Substitutions in a minibinder against a mosquito Nbr1 FW domain-containing protein

The chemical problem at this site is that aromatic rings and a methionine lie among threonines, aspartates and amide side chains on a mostly helical surface. A binder has to cover greasy groups without leaving their polar neighbours buried and unpaired. The target is an Nbr1 FW domain-containing protein from Culicidae, and the binder is a 71-residue minibinder with three helices.

Target sequence: MEYTDQEANANANPLPDDIEQNFLTQFSSMVTTDKDELIRHFQSIGENVNLTTATFFLDMTNWNLQAAVGCYFDYMAQSRQPSMRLLNDITVGKGEKITPNTAVKLTWLLQNNGEISWPSGTYVALLRNPSTMPEDLAPPTYEDLKHYVPTVVPDDSVVVSVQLVTPATEGLFETVWCMYTPSGTSFGDKIINLLEVSQDGTMAVTQQYASMQENASNETALALQNAASVAGPPQQTSGDPDDSEMWG

Starting binder: SAELEQLLRDFYVELIRELGGEDDVVSEDMTIPELQRMSLRILKRLRGSQQRRLQRIRRKFRRKFRRLIAQ

Predicted complex (target, then binder):
Amino acid sequence: MEYTDQEANANANPLPDDIEQNFLTQFSSMVTTDKDELIRHFQSIGENVNLTTATFFLDMTNWNLQAAVGCYFDYMAQSRQPSMRLLNDITVGKGEKITPNTAVKLTWLLQNNGEISWPSGTYVALLRNPSTMPEDLAPPTYEDLKHYVPTVVPDDSVVVSVQLVTPATEGLFETVWCMYTPSGTSFGDKIINLLEVSQDGTMAVTQQYASMQENASNETALALQNAASVAGPPQQTSGDPDDSEMWG
Amino acid sequence: SAELEQLLRDFYVELIRELGGEDDVVSEDMTIPELQRMSLRILKRLRGSQQRRLQRIRRKFRRKFRRLIAQ
């Protein structure tokens, strides 16, 4: 019973699907050719490769399966670019104003809409064009600008958070963020974030309430109002571990 | 990808033009499967003197492929 349902056909595995072989010969020479078998074998090894592509790699390598598979995996590893789509901006306090010189956490739902997993060491960072970086946002160090993300397979998504300190100047403050490969090549959507910096901003308090299990609360908010113009805690230091939980 | 797809097409077009006969005509609207089928028929009739040309085409396109993936 169980023995039969396991691919009890296991003993048959062999046949190329074989039927084919079958193919029996009755159709003998026209049926299963070594080439058709090589194509099917290639496709079983090289997940999701279509017939046309499999045939090409085999043709190019004079129907040497090992060489064809090697070329295909070299292509998969080298030529494909990862991709990313912003699905949603889920920043706590989105739409609220933020005080000057204040640490703020931006949070996005990002999807791998490409054909490969994001490589190990992929990260989110500000776009590196100095002319588009706000002058008040001086990056403390290069390493502090990288927010590593986990390896995400195609079609899956991940929540990614970054932190920045708002400038001292009131007004609109725009940042542009990108995903980067470990080698520093950007990919996917550009994430544009616009904040209104104002002395009466509430976003940091809203984020603090959301992050507290409960509440520690109203006195903290009042204390924050008194200390508000001090530059917020540097994000690159001792940061709250929760704030940096983008493990990649 | 579009670059790989173009490489595939170029390979079969060159194979047909270099090794095919007068009746083996490539048109702009042929699909890649049609090109592959035509190429396979040509390869079944291939003569020994044409084998060196076939191998040159294969080497040429392996080099093009290597350049494609080397960036």

However believable they look, the structures and binding effects here are all computed, with nothing measured.

In the starting model, binder helix 1 lies across target Phe56, helix 2 meets target Thr52 and Thr55, and helix 3 runs from target Asn62 past Met60 to Tyr75. Each trial modifies the current lead and is compared with it.

Trial 1 is I32T, in helix 2, where the isoleucine rests against target Thr52. The variant is a better predicted binder and becomes the current lead. Binder Thr32 hardly reaches Thr52, so the contacts do not explain the gain. A smaller, more polar side chain may simply suit this edge of the interface.

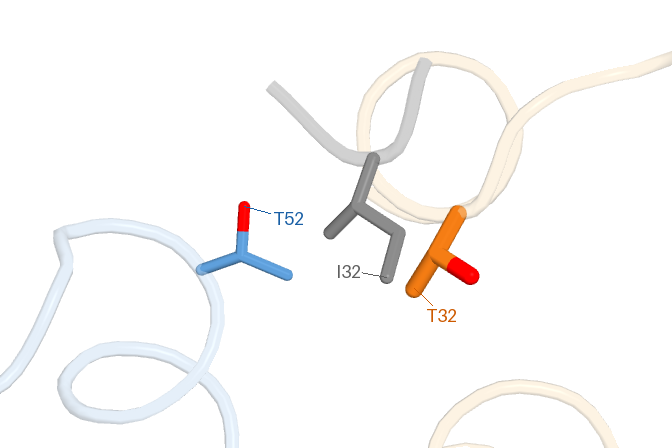
I32T beside target Thr52, with the old side chain in gray, the new one in orange and the target residue in blue. In every panel, a dashed line is a polar contact in that particular model; the text goes by what most predictions agree on, which may be fewer bonds.

Trial 2 makes Y12H in helix 1. The tyrosine lies against target Phe56 and hydrogen-bonds to target Asp59. The result is a large predicted loss, and Tyr12 stays. The variant cannot be placed reliably on the target, so there are no new contacts to read. Histidine is shorter and more polar, and plausibly fits poorly where tyrosine serves both a ring and a carboxylate.

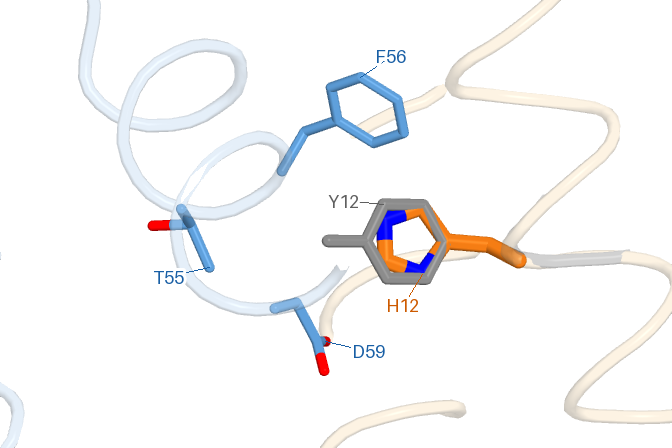
Y12H with target Thr55, Phe56 and Asp59.

In trial 3, L4V replaces a helix 1 leucine that nestles against target Phe57 and Tyr75. This variant badly underperforms in silico and is dropped. No dependable binding arrangement emerges. Valine is still hydrophobic, but its shorter, beta-branched shape probably cannot fill the space by those rings, and it is less favorable in a helix.

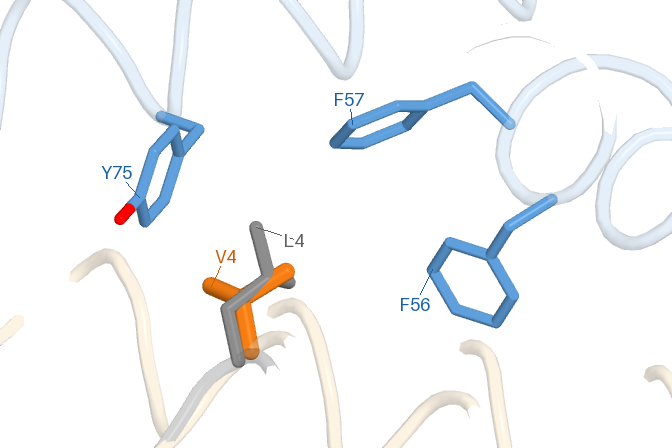
L4V among target Phe56, Phe57 and Tyr75.

Trial 4 combines F11I, L68K and I69V. Binder Phe11, in helix 1, contacts target Phe56 and Asp59. In helix 3, Leu68 touches target Tyr75, and Ile69 sits against target Asp74, Tyr75 and Gln78. The predicted effect is strongly negative, and none of the three is kept. The modelled complex is too uncertain to interpret. Lost hydrophobic coverage of Phe56 and Tyr75 is a reasonable guess, but the blame cannot be divided.

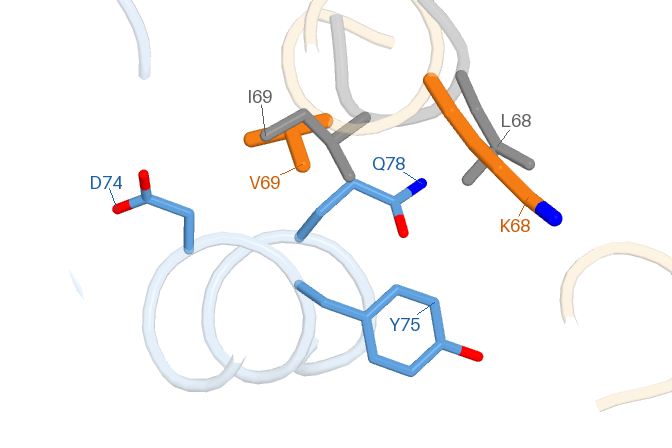
I69V and L68K near target Asp74, Tyr75 and Gln78.

Trial 5 is I69N alone, replacing that same isoleucine against target Asp74, Tyr75 and Gln78. It gives a much poorer predicted binder, so Ile69 remains. With no trustworthy placement, the reason is an inference: although this patch carries polar groups, it seems to need a nonpolar partner beside the tyrosine ring. Asparagine is also a weaker helix former.

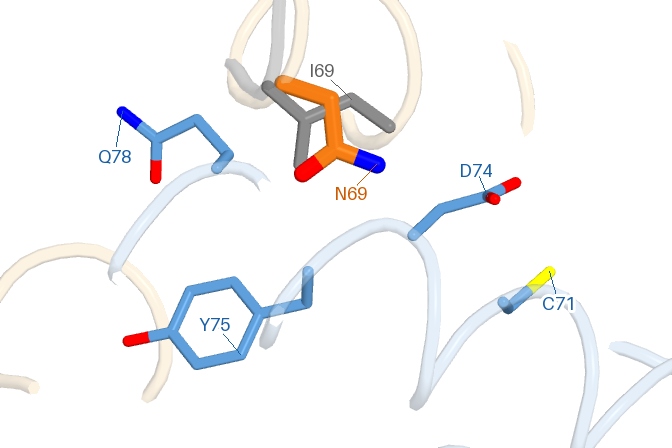
I69N with target Cys71, Asp74, Tyr75 and Gln78.

Trial 6 puts L8M into helix 1, where the leucine touches target Thr52 and Phe56. There is a predicted gain, and the current lead now carries I32T and L8M. The methionine keeps the Phe56 contact and exchanges Thr52 for target Thr53. Its flexible, unbranched chain may follow the surface beside the ring more easily.

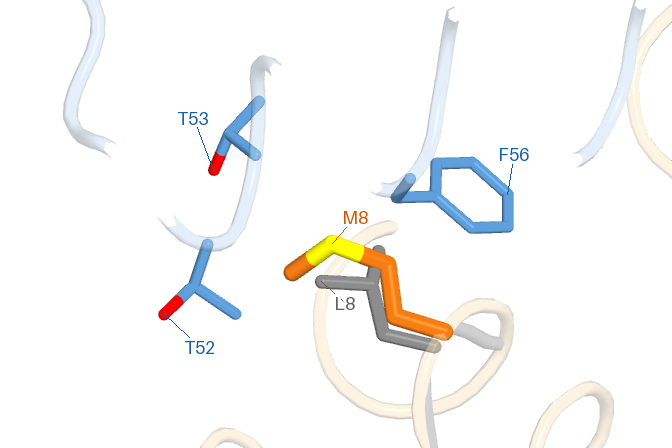
L8M next to target Thr52, Thr53 and Phe56.

Trial 7, P33Q, changes a helix 2 proline that only grazes target Thr52. Predicted binding is essentially unchanged, and the substitution is not adopted. The binder shifts on the target, but the glutamine is just as marginal a contact, which probably explains the indifference.

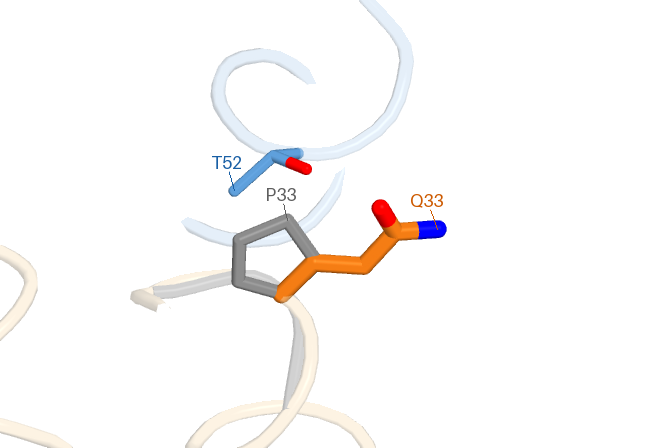
P33Q near target Thr52.

Trial 8 is S1Q, at the binder's N-terminus, where the serine in the current lead has only a faint contact with target Tyr75. The predicted effect is neutral, so Ser1 stays. Glutamine also just brushes the ring, suggesting that extra length buys little at a presumably mobile chain end.

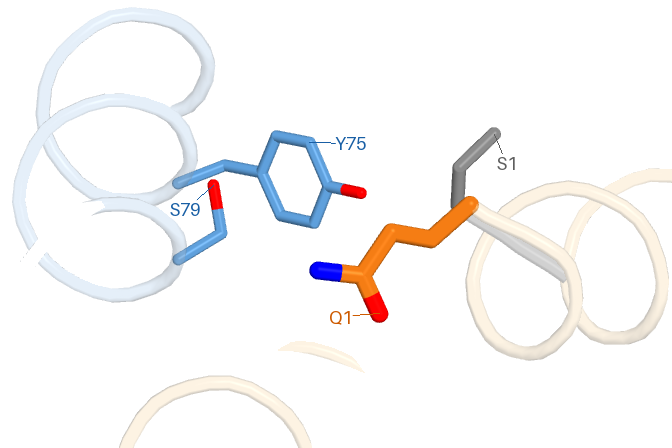
S1Q with target Tyr75 and Ser79.

Trial 9 brings L15I, L43Q and L68M together. Binder Leu15, in helix 1, has no consistent target contact. Leu43, in helix 2, scarcely reaches target Asp59, and Leu68 leans on target Tyr75. The variant outperforms the current lead in silico, and all three substitutions are carried forward.

Ile15 still has no regular partner on the target, Gln43 hydrogen-bonds to Asp59, and Met68 stays on Tyr75. The binder also resettles: its Gln55 gains a hydrogen bond to target Asn62, its Arg58 meets target Met60, and its Met8 leaves target Thr53. Swapping a greasy group for a hydrogen-bond donor beside a carboxylate is an attractive explanation, but no variant isolates it, so the credit belongs to the set.

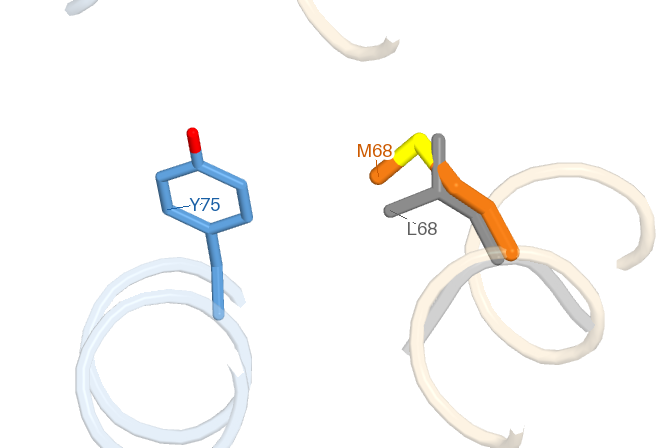
L68M beside target Tyr75.

Trial 10 combines L4I, Y12L and R66P. Binder Leu4 now contacts target Phe56, Phe57 and Tyr75, while Tyr12 touches Phe56 and hydrogen-bonds to target Asp59. Arg66, in helix 3, forms a salt bridge with target Asp74. Together the substitutions are expected to hurt, and the current lead stands.

Ile4 retains only Tyr75, Leu12 has no lasting target contact, and Pro66 merely skims target Asp74 and Gln78. As the binder moves, its Met8 picks up target Thr52 and Thr53 and its Thr32 meets Thr52. Meanwhile its Arg62 loses a hydrogen bond to the target Met60 backbone, and its Met68 comes off Tyr75. Thinner aromatic coverage, lost hydrogen bonds and a proline within a helix could each contribute. The loss is smaller than with Y12H alone, so the missing Tyr12 hydrogen bond is unlikely to be the whole story in trial 2.

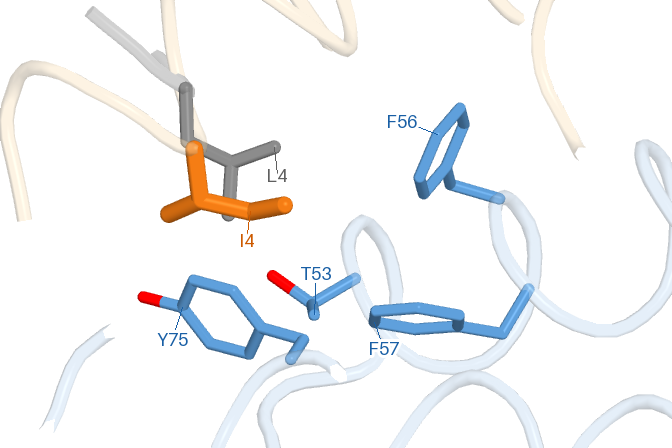
L4I with target Thr53, Phe56, Phe57 and Tyr75.

Trial 11 makes L19F at a helix 1 position with no persistent target contact. The variant performs about equally in silico and is not kept. Phe19 also stays clear of the target, although the binder shifts and its Pro33 settles against target Thr52. The added ring is probably too remote to matter.

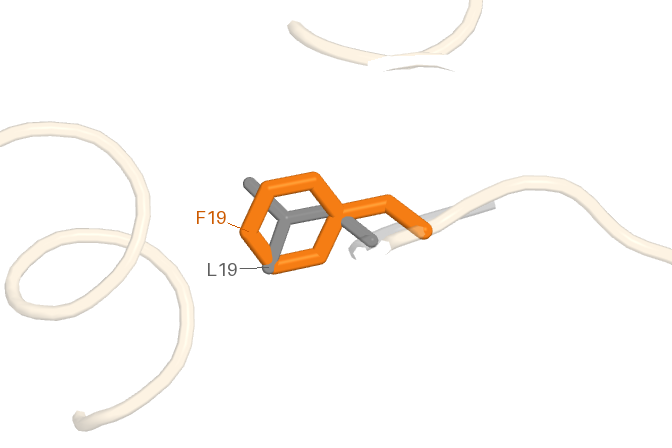
L19F, with no target residue close enough to be drawn.

In trial 12, R66M replaces the helix 3 arginine that pairs with target Asp74. There is no clear predicted gain or loss, and Arg66 stays. Methionine gives up the salt bridge and hardly touches Asp74, while binder Gln55 adds packing against target Asn62. The ion pair may be worth little, as is common when water competes for both charges.

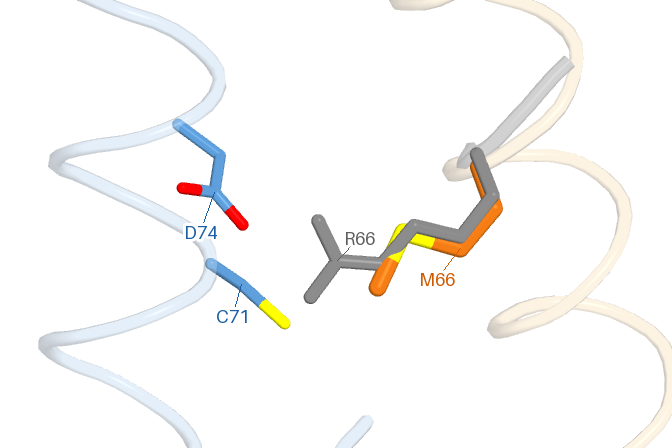
R66M near target Cys71 and Asp74.

Trial 13 groups M8Y, F11R and Q36T. Binder Met8 and Phe11 both cover target Phe56, and Phe11 also touches target Asp59. Gln36, in helix 2, lies against target Thr52 and Thr55 and hydrogen-bonds to the Thr52 backbone. The predicted loss is large, and the set is discarded. No credible docking remains to inspect. Tyrosine might crowd Phe56, arginine puts a charge where a ring was, and threonine may be too short to reach the backbone, but these effects cannot be separated.

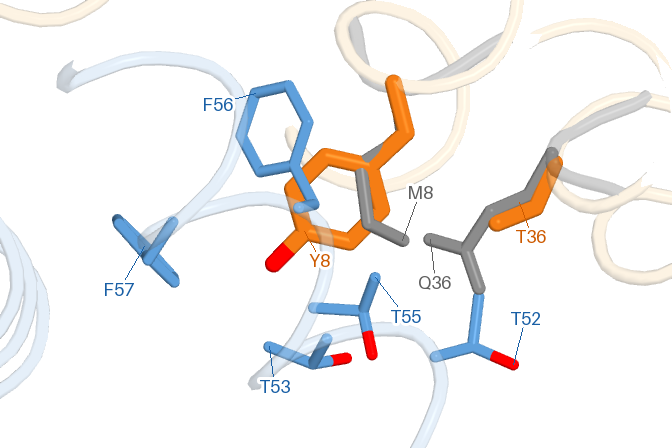
Q36T and M8Y with target Thr52, Thr53, Thr55, Phe56 and Phe57.

Trial 14 is P33S, at the helix 2 proline on the fringe of target Thr52. The variant is a comparable predicted binder, leaving the current lead in place. Serine makes the same glancing contact, so it presumably has little to add.

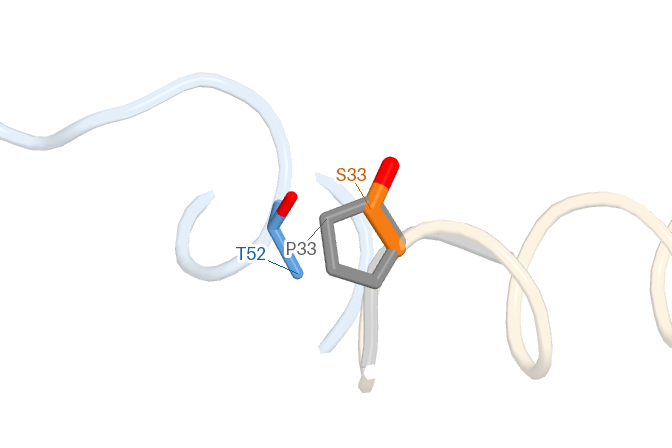
P33S beside target Thr52.

Trial 15, P33E, puts a negative charge in place of that proline and its light touch on target Thr52. It is expected neither to help nor to hurt, and Pro33 is retained. The binder shifts and the glutamate does rest against Thr52, a reminder that an added contact need not improve predicted binding. This position appears broadly tolerant.

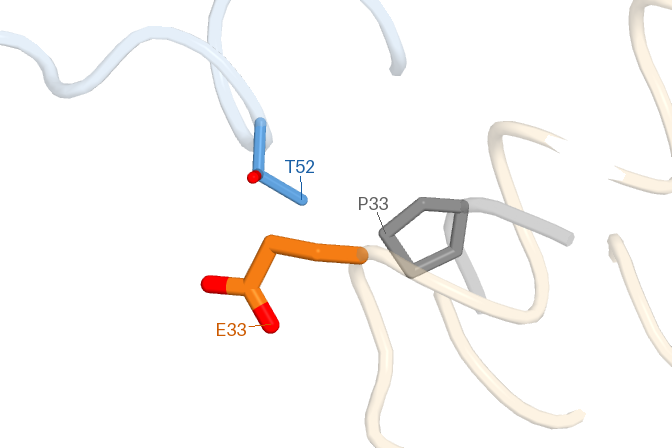
P33E beside target Thr52.

The best design of the series is the one from trial 9, carrying L8M, L15I, I32T, L43Q and L68M. It is a far better predicted binder than the start, and its interface is modelled with confidence.

Final binder: SAELEQLMRDFYVEIIRELGGEDDVVSEDMTTPELQRMSLRIQKRLRGSQQRRLQRIRRKFRRKFRRMIAQ

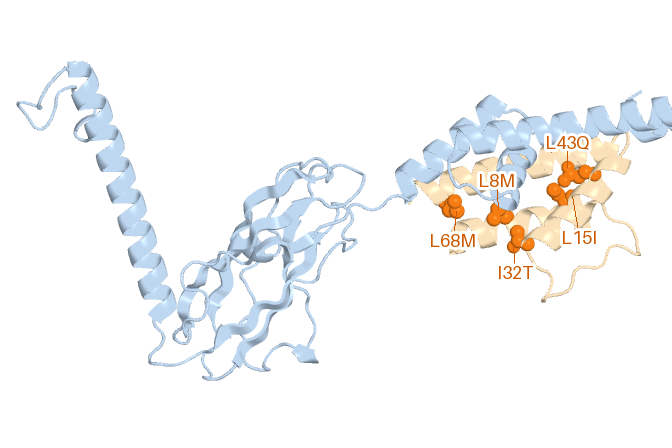
The whole final complex, with the target in pale blue, the binder in pale orange and the side chains that differ from the start as orange spheres.

The predictions favor well-fitted hydrophobic side chains over the target's Phe56, Phe57 and Tyr75. On the binder, single substitutions support leucine over valine at position 4, methionine over leucine at 8, tyrosine over histidine at 12 and isoleucine over asparagine at 69. Binder Leu7, Phe11, Phe65 and Met68 complete that cover in the model, though none is tested alone.

Around this core, the favored design supplies hydrogen-bond donors. Binder Tyr12, Gln43 and Arg58 converge on target Asp59, binder Gln55 and Arg58 engage target Asn62, and binder Gln36 and Arg62 reach the target backbone at Thr52 and Met60, respectively. At the rim, threonine is preferred to isoleucine at binder position 32, while positions 1, 19, 33 and 66 tolerate the single substitutions tried. What the predictions argue against is shortening the side chains that meet the target's aromatic rings, or making them more polar.